The target is a Rieske domain-containing protein from the sea squirt Ciona, or possibly one domain of it.

Target sequence: MSQDHDRRLLDAGKKNLNQTQMKPKVWQFIGFKSIIETAMCQRVYASTCKKEDVALFFVRNKFYAINATCPHVGGPLDTIVDMEDLLRREVPHVICPWHHYVYNLETGIAEEGLKAEIYNVKVEEEKVYILHHAKLSLKPFETEI

Starting design, a helical minibinder of 94 residues: MRRSRVLREVLRRLDPEEARFLLEFVEENRELLERFAKVGGDEDVELLLRYIVATRRRWKEHHPDSKDEDLLEFLIEFFRKRFKRWIKAVRKRN

Backbone model:
């Protein structure tokens, strides 16, 4: 089965990037729904680096996953959103605590052309997966210092 | 209204200290929560209850030695001060 439709300009039969740098995105298992859904917001750690960590939200019985690093200057998006904003909007948003850019959790779009990466989330048999090229974990990967 | 289905579902998945905290919050704000439930319905009540738990969890991460009584007092007042705005936000959504 061809992987040609993963990226628009890379469908010339193969991904044109170094395969060790461009691992394909796969459904990464992160845990069971009954445990994960107890947190409105939490950080999901990437095995690769902090910039690939994911902020996972559970709002109104739906999961949303966005890059945990604000594209402006790197603020944390794994934060609790304002309750009034959650009540007002049909689509939840997260507000970066540093400069208060507001990111739509479905599209990743904010004001002034800022956009954070959105990740697909699925639940199968009470297991939660995020589509990501790095291994993901609810616990930080061990980095002894 | 005392222990709605939504409240029971949220409580079932909490550890005992979290459940106790949430129950105390609900008891202290019973009248306001009943009014909130009439406007927002089950989905918004669940969102509020999860918000209270999430706030306690974040607080404990930063202040592990803190007493629940202090945070509870703060959240009760915080909710009461925000109640009218939150009701208005729910009404404008639809």
């Amino acid at each position: 089965m061809s992987q040609d439709h993963d990226r628009r300009l890379l469908d010339a039969g193969k991904k044109n990037l170094n395969q060790t740098q461009m691992k394909p995105k796969v459904w990464q298992f992160i845990g069971f729904k009954s445990i994960i859904e107890t947190a409105m917001c939490q950080r999901v750690y990437a095995s690769t680096c902090k910039k690939e960590d994911v902020a996972l939200f559970f709002v109104r019985n739906k999961f949303y996953a966005i890059n945990a690093t604000c594209p402006h200057v790197g603020g944390p998006l794994d934060t609790i959103v304002d309750m009034e904003d959650l009540l007002r909007r049909e689509v939840p948003h997260v507000i970066c605590p540093w400069h208060h850019y507001v990111y739509n959790l479905e599209t990743g779009i904010a004001e002034e052309g800022l956009k954070a990466e959105i990740y697909n989330v699925k639940v199968e048999e009470e297991k939660v997966y995020i589509l990501h090229h790095a291994k993901l974990s609810l616990k930080p990967f061990e980095t002894e210092i | 209204m005392r222990r709605s289905r939504v409240l029971r579902e949220v409580l079932r998945r909490l550890d005992p200290e979290e459940a106790r905290f949430l129950l105390e919050f609900v008891e202290e704000n019973r009248e306001l929560l009943e009014r909130f439930a009439k406007v927002g319905g089950d989905e918004d009540v669940e969102l509020l209850l999860r918000y209270i738990v999430a706030t306690r969890r974040r607080w404990k991460e930063h202040h592990p030695d803190s007493k629940d009584e202090d945070l509870l007092e703060f959240l009760i007042e915080f909710f009461r001060k925000r109640f009218k705005r939150w009701i208005k936000a729910v009404r404008k959504r639809n």

The site joins target residues Glu37 to Tyr45 with Phe58, Arg60 and much of the stretch from Pro76 to Arg89, mixing hydrophobic and charged side chains. Every structure and binding outcome here comes from computation rather than experiment. Each step edits the current lead, the best binder so far, beginning with the starting design.

Problem 1. Binder Phe36, in helix 2, rests on target Leu87. In helix 3, Leu47 touches target Met83 and Leu86, and Arg50 hydrogen-bonds to the target's Glu37 backbone. Is the F36W, L47V, R50N variant predicted to bind worse or better?

Solution. Far worse, so it is dropped. No reliable complex emerges, and the three edits cannot be separated.

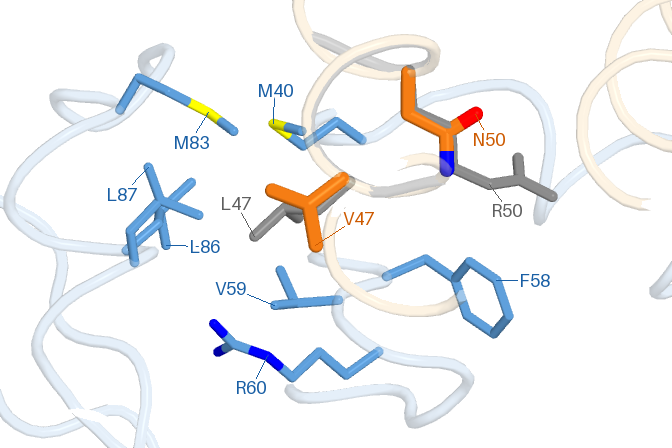
L47V and R50N overlaid on the earlier pose, with old side chains gray, new ones orange and target residues, including Met40, Met83 and Leu86, blue. Each close-up shows one of several predicted models, with close polar atoms joined by dashes; the text follows the consensus of the predictions, so the two can differ.

Problem 2. Binder Leu47 and Tyr51 both contact target Met83, with Tyr51 also reaching target Ile80. Arg82, in helix 4, has no steady partner. Do L47M, Y51F and R82H improve recognition?

Solution. No, predicted recognition worsens sharply, and the binder's placement is uncertain. Altered packing around target Met83 is one possible cause.

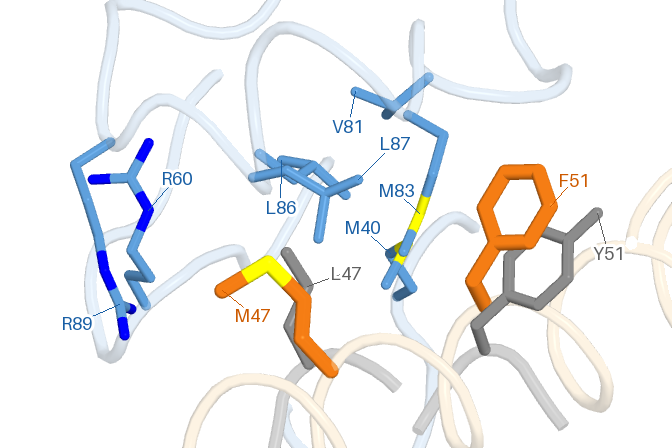
L47M and Y51F near target Met40, Met83 and Leu86.

Problem 3. In helix 3, binder Leu48 touches target Met83 and Arg57 hydrogen-bonds to the target's Thr38 backbone. In helix 4, Arg85 grazes target Glu84. Is the effect of L48F, R57H and R85F on affinity positive, negative or null?

Solution. Strongly negative in the prediction, with no dependable pose. Three new rings may fit poorly, though none is tested alone.

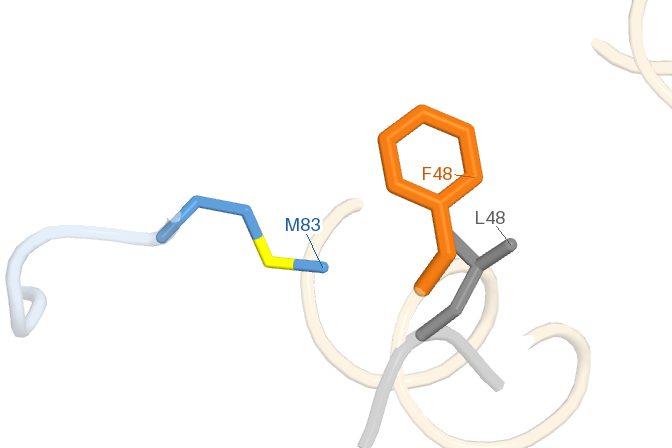
L48F beside target Met83.

Problem 4. Binder Arg13, in helix 1, forms a salt bridge with target Glu37 and touches Thr38, while Phe36 meets target Leu87. Would R13T with F36Y be a gain or a loss?

Solution. A large predicted loss. The complex is too uncertain to read, but threonine cannot form a salt bridge, which may contribute.

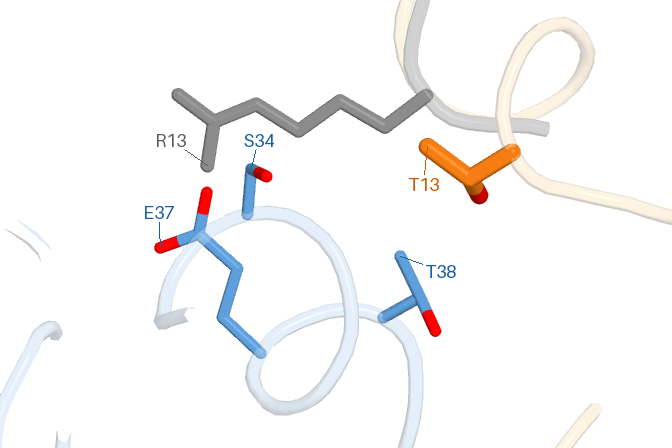
R13T near target Ser34, Glu37 and Thr38.

Problem 5. Binder Leu47 and Tyr51 lie against target Met83, and Val90, in helix 4, against target Leu87. Are L47I, Y51F and V90A likely to make the binder stickier?

Solution. No, it is predicted to be far less sticky, with no trustworthy pose. Even conservative edits may jointly loosen a hydrophobic fit.

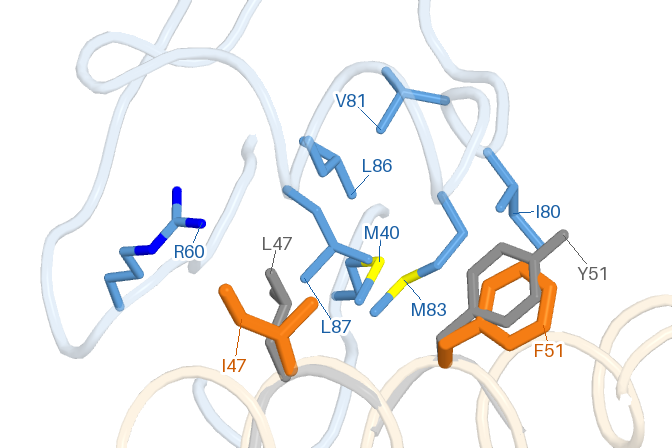
L47I and Y51F overlaid on the earlier pose, near target Ile80, Met83 and Leu86.

Problem 6. Binder Arg50 bonds to the target's Glu37 backbone, and Ala54, a turn along helix 3, touches target Met40. Verdict on R50E with A54L?

Solution. Highly detrimental to predicted binding, leaving the pose unresolved. Glutamate cannot donate that hydrogen bond and may repel target Glu37; leucine's share is unknown.

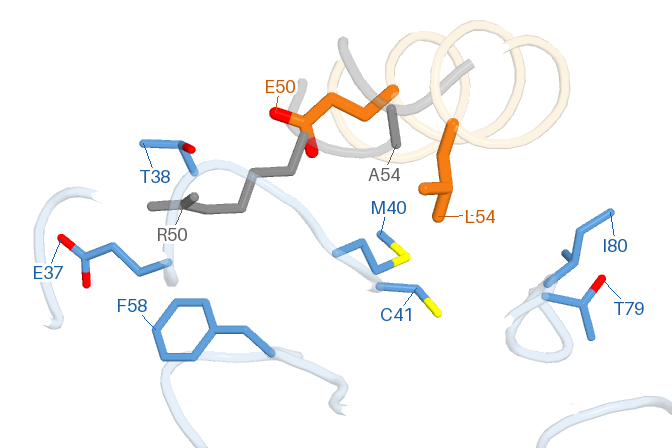
R50E and A54L near target Glu37, Met40 and Cys41.

Problem 7. Binder Leu48 sits against target Met83. Is the L48K variant worse or better at binding than the current lead?

Solution. Far worse, by prediction. No clear complex forms, probably because a charged side chain suits this hydrophobic contact poorly.

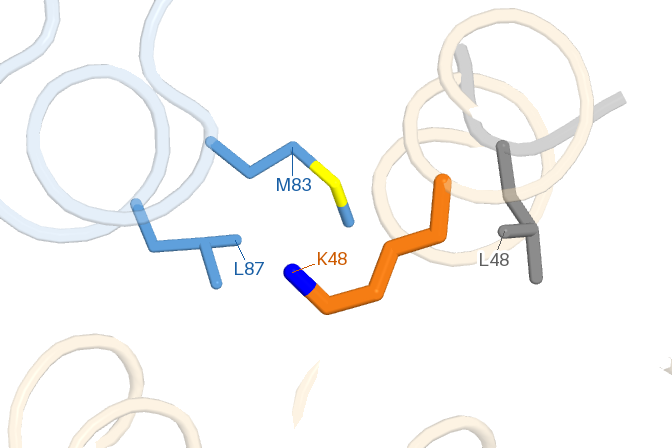
L48K near target Met83 and Leu87.

Problem 8. Binder Arg13 pairs with target Glu37, and Leu47 touches target Met83 and Leu86. Arg93, in helix 4, bonds to the target's Leu87 backbone and lies along its Arg88 and Arg89. Do R13T, L47I and R93Q improve recognition?

Solution. No, computed recognition falls steeply. Without a credible pose, the contacts cannot identify the cause.

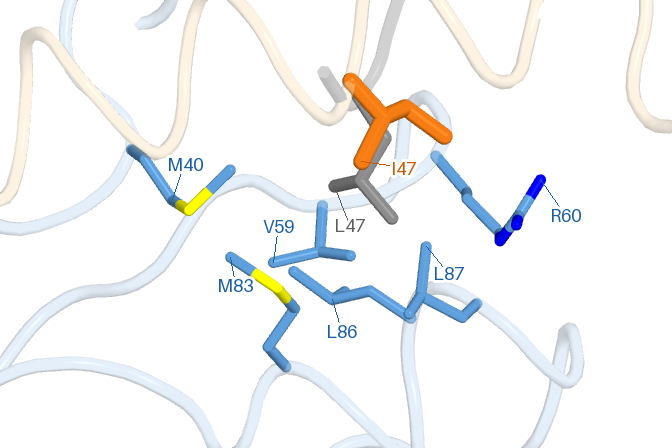
L47I near target Met83, Leu86 and Leu87.

Problem 9. Binder Arg13 pairs with target Glu37, Tyr51 covers target Ile80 and Met83, and binder Arg82 lacks a stable contact. Is the effect of R13W, Y51K and R82G positive, negative or null?

Solution. Strongly negative for predicted affinity, so the starting design remains the current lead. Placement is uncertain; a lost salt bridge, a charge against hydrophobic residues and a helix-loosening glycine could each matter.

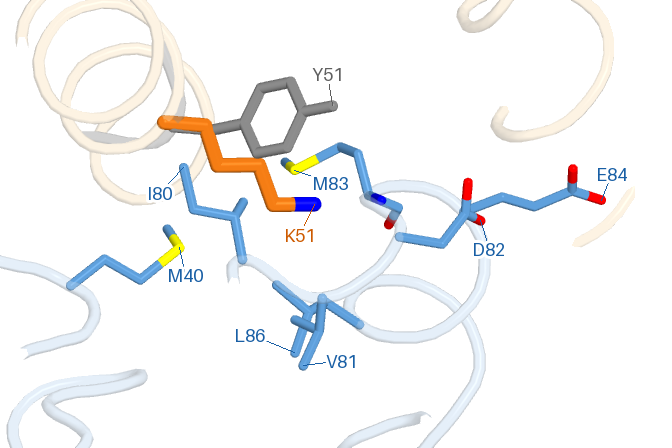
Y51K overlaid on the earlier pose, near target Met40, Ile80 and Met83.

Problem 10. Binder His62, in helix 3, makes no steady target contact. Would H62Y be a gain or a loss?

Solution. A predicted gain, and H62Y is carried forward. Tyr62 has no steady partner either, so its contacts do not explain the result. Elsewhere, binder Arg13 gains contact with target Ser34, and binder Ala89 with target Leu87.

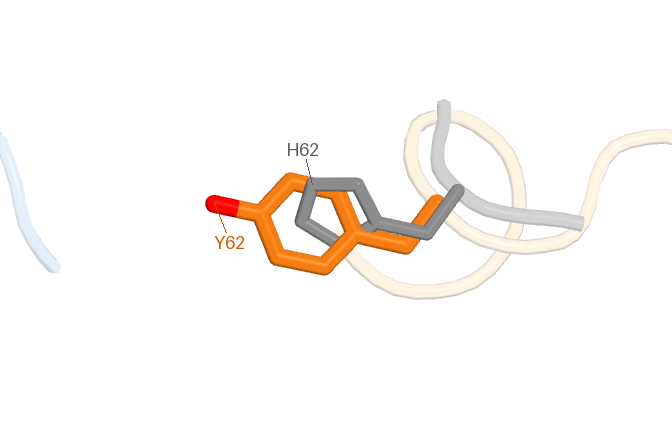
H62Y, with no target residue close enough to draw.

Problem 11. Binder Ala89, in helix 4, touches target Leu87 and Arg88. Is A89N likely to make the binder stickier?

Solution. No, it is predicted to be much less sticky. Yet Asn89 keeps both contacts and hydrogen-bonds to target Glu84, while binder Glu43 gains a salt bridge to target Arg60. Perhaps stripping water from the amide costs more than these bonds repay.

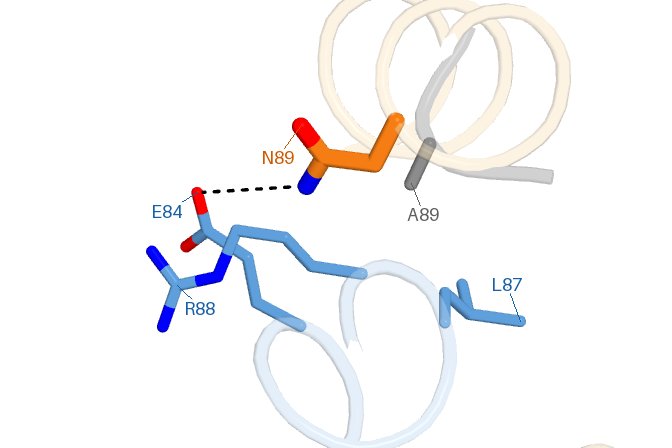
A89N near target Glu84, Leu87 and Arg88.

Problem 12. Binder Ala89 and Val90 both touch target Leu87, and Ala89 also meets target Arg88. Verdict on A89I with V90L?

Solution. Beneficial in the prediction, and both join the current lead. Ile89 adds packing against target Glu84, and Leu90 keeps target Leu87. The larger hydrophobic pair may fill this patch better, although binder Leu47 loses target Met83 and binder Arg57 loses its hold on target Thr38.

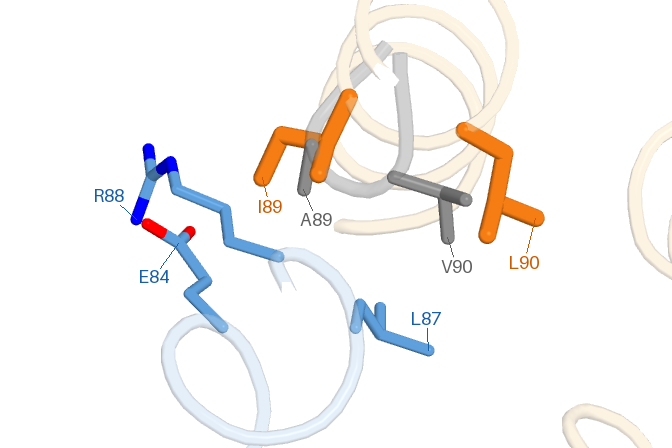
A89I and V90L near target Glu84, Leu87 and Arg88.

Problem 13. Binder Arg57 now only brushes target Thr38 and Ala39, while Trp86, in helix 4, spans target Met83, Glu84 and Leu87. Is the R57L, W86I variant worse or better at binding?

Solution. Far worse, as modelled. Leu57 has no steady contact, Ile86 reaches only target Leu87, and binder Arg50 loses its backbone bond. Losing the broad tryptophan ring plausibly contributes, despite new packing by binder Thr55 and Phe78.

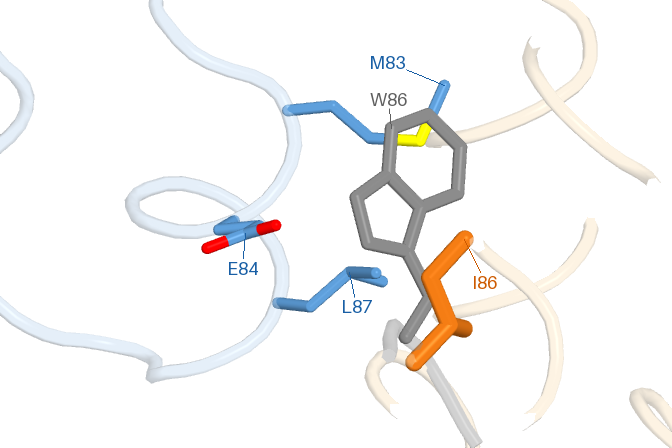
W86I near target Met83, Glu84 and Leu87.

Problem 14. Binder Arg93 bonds to the target's Leu87 backbone and touches its Arg88 and Arg89, close to the latter's like charge. Does R93Q improve recognition?

Solution. No, predicted recognition worsens. Gln93 keeps those contacts without the repulsion, so they offer no explanation. Binder Glu61 now approaches the like charge of target Asp78, a possible cost.

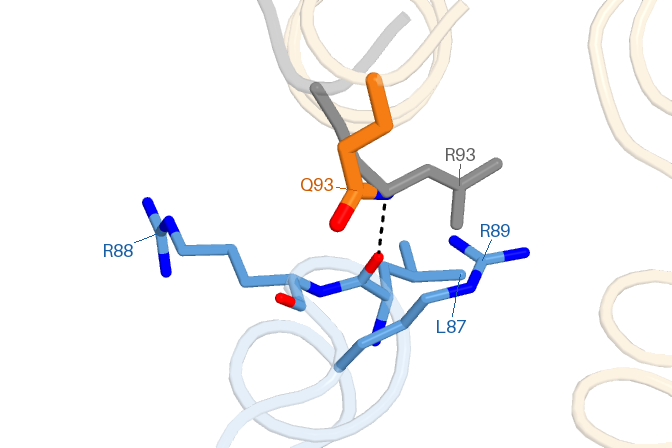
R93Q near target Leu87, Arg88 and Arg89.

Problem 15. Binder Arg50 bonds to the target's Glu37 backbone, and Leu90 rests on target Leu87. Is the effect of R50S with L90H positive, negative or null?

Solution. Strongly negative for computed affinity, with no reliable pose. Serine is probably too short for that bond, and histidine may be too polar for its leucine neighbour.

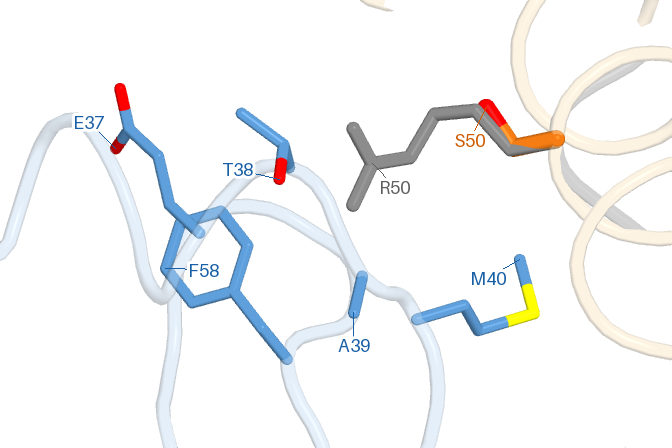
R50S overlaid on the earlier pose, near target Glu37, Thr38 and Met40.

Problem 16. Binder Ala54 touches target Met40, and Thr55 grazes target Ile80. Binder Arg85 now forms a salt bridge with target Glu84, near the like charge of target Arg88. Would A54G, T55K and R85I be a gain or a loss?

Solution. A predicted loss. Gly54 and Lys55 make no steady contact, Ile85 touches target Glu84 without the bridge, and binder Arg58 loses target Ile80. Both packing and charge pairing may matter.

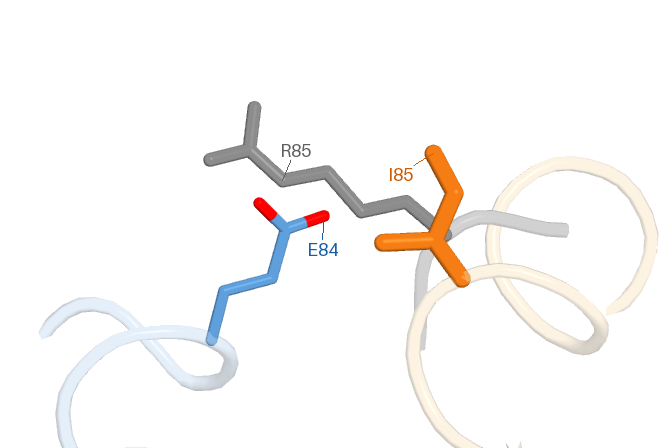
R85I beside target Glu84.

Problem 17. Binder Glu24, in helix 2, has no stable target partner; Phe36 touches target Leu87, and Ala54 target Met40. Are E24K, F36Y and A54N likely to make the binder stickier?

Solution. Yes, it is predicted to be stickier, and all three are kept. Lys24 has no steady contact, and Tyr36 only skims target Met83 and Leu87. Asn54 keeps target Met40 and hydrogen-bonds to the target's Cys41 backbone, a plausible benefit that is not isolated. Binder Thr55 and Tyr62 also settle against target Ile80 and Asp78, respectively.

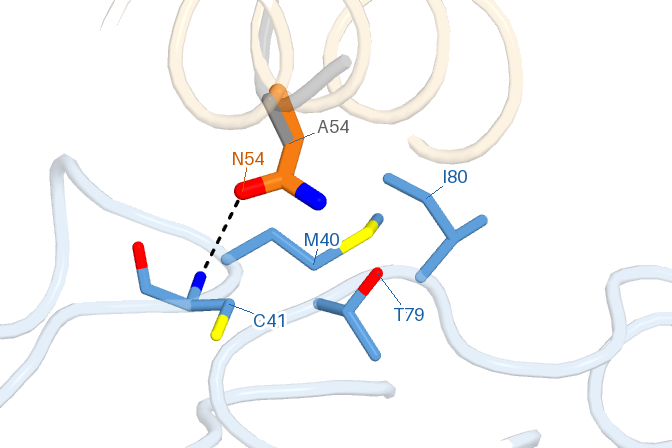
A54N near target Met40, Cys41, Thr79 and Ile80.

Problem 18. Binder Arg35, in helix 2, has no lasting target contact. Verdict on R35E?

Solution. Highly detrimental to predicted binding. Glu35 has no steady contact either. Binder Arg13 and Arg57 regain polar bonds, but Leu47 loses target Leu86, and Arg58 loses target Cys41 and Thr79. The charge reversal may act indirectly.

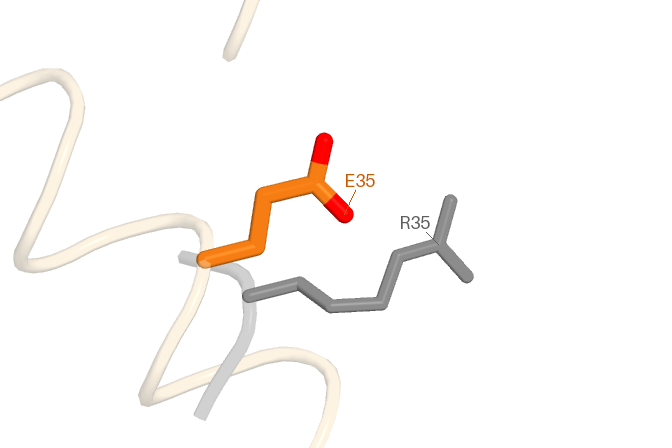
R35E, with no target residue near enough to show.

Problem 19. Binder Thr55, in helix 3, rests against target Ile80. Is the T55I variant worse or better at binding than the current lead?

Solution. Worse, by prediction. Ile55 only grazes target Ile80, and binder Arg58 loses that contact, although binder Arg13 and Tyr51 gain others. The extra bulk may disturb the local fit.

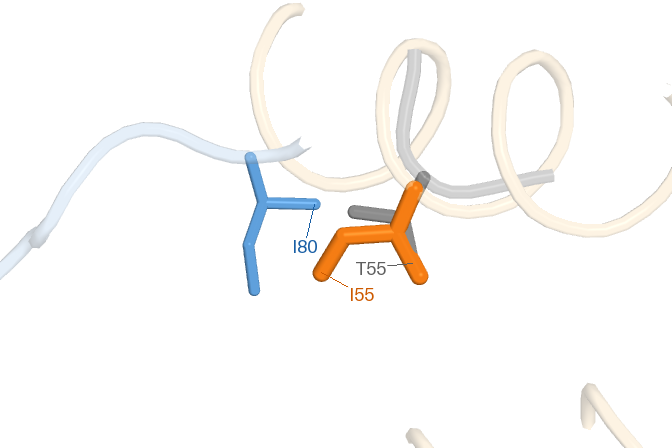
T55I beside target Ile80.

The best design comes from step 17 and carries E24K, F36Y, A54N, H62Y, A89I and V90L. It is predicted to bind far better than the start, with a confidently modelled interface.

Final sequence: MRRSRVLREVLRRLDPEEARFLLKFVEENRELLERYAKVGGDEDVELLLRYIVNTRRRWKEYHPDSKDEDLLEFLIEFFRKRFKRWIKILRKRN

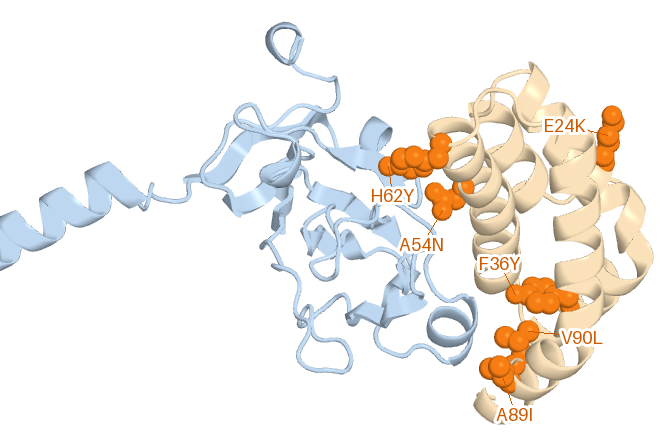
The final complex, with the target pale blue, the binder pale orange and side chains that differ from the start as orange spheres.

The predictions favor a hydrophobic centre carried by binder helices 3 and 4. Binder Leu47, Leu48 and Tyr51 together cover target Met40, Ile80, Met83 and Leu86. The binder's broad Trp86 and aliphatic pair, Ile89 and Leu90, gather around target Leu87.

Around that centre, they favor polar side chains that reach the target's backbone: binder Arg50 to target Glu37, Asn54 to Cys41, Arg58 to Asp78 and Arg93 to Leu87. Salt bridges link binder Glu43, Arg58 and Arg85 to target Arg60, Asp78 and Glu84, respectively. In the final model, binder Tyr62 hydrogen-bonds to target Arg43 and Asp78, and the small Thr55 fits against target Ile80.

Single edits in the binder argue against lysine at 48, asparagine at 89, glutamate at 35 and, less strongly, isoleucine at 55 or glutamine at 93. Every variant that replaces binder Arg13, Leu47, Arg50, Tyr51 or Trp86 is predicted to bind far worse, so the predictions favor keeping them, though none is changed on its own.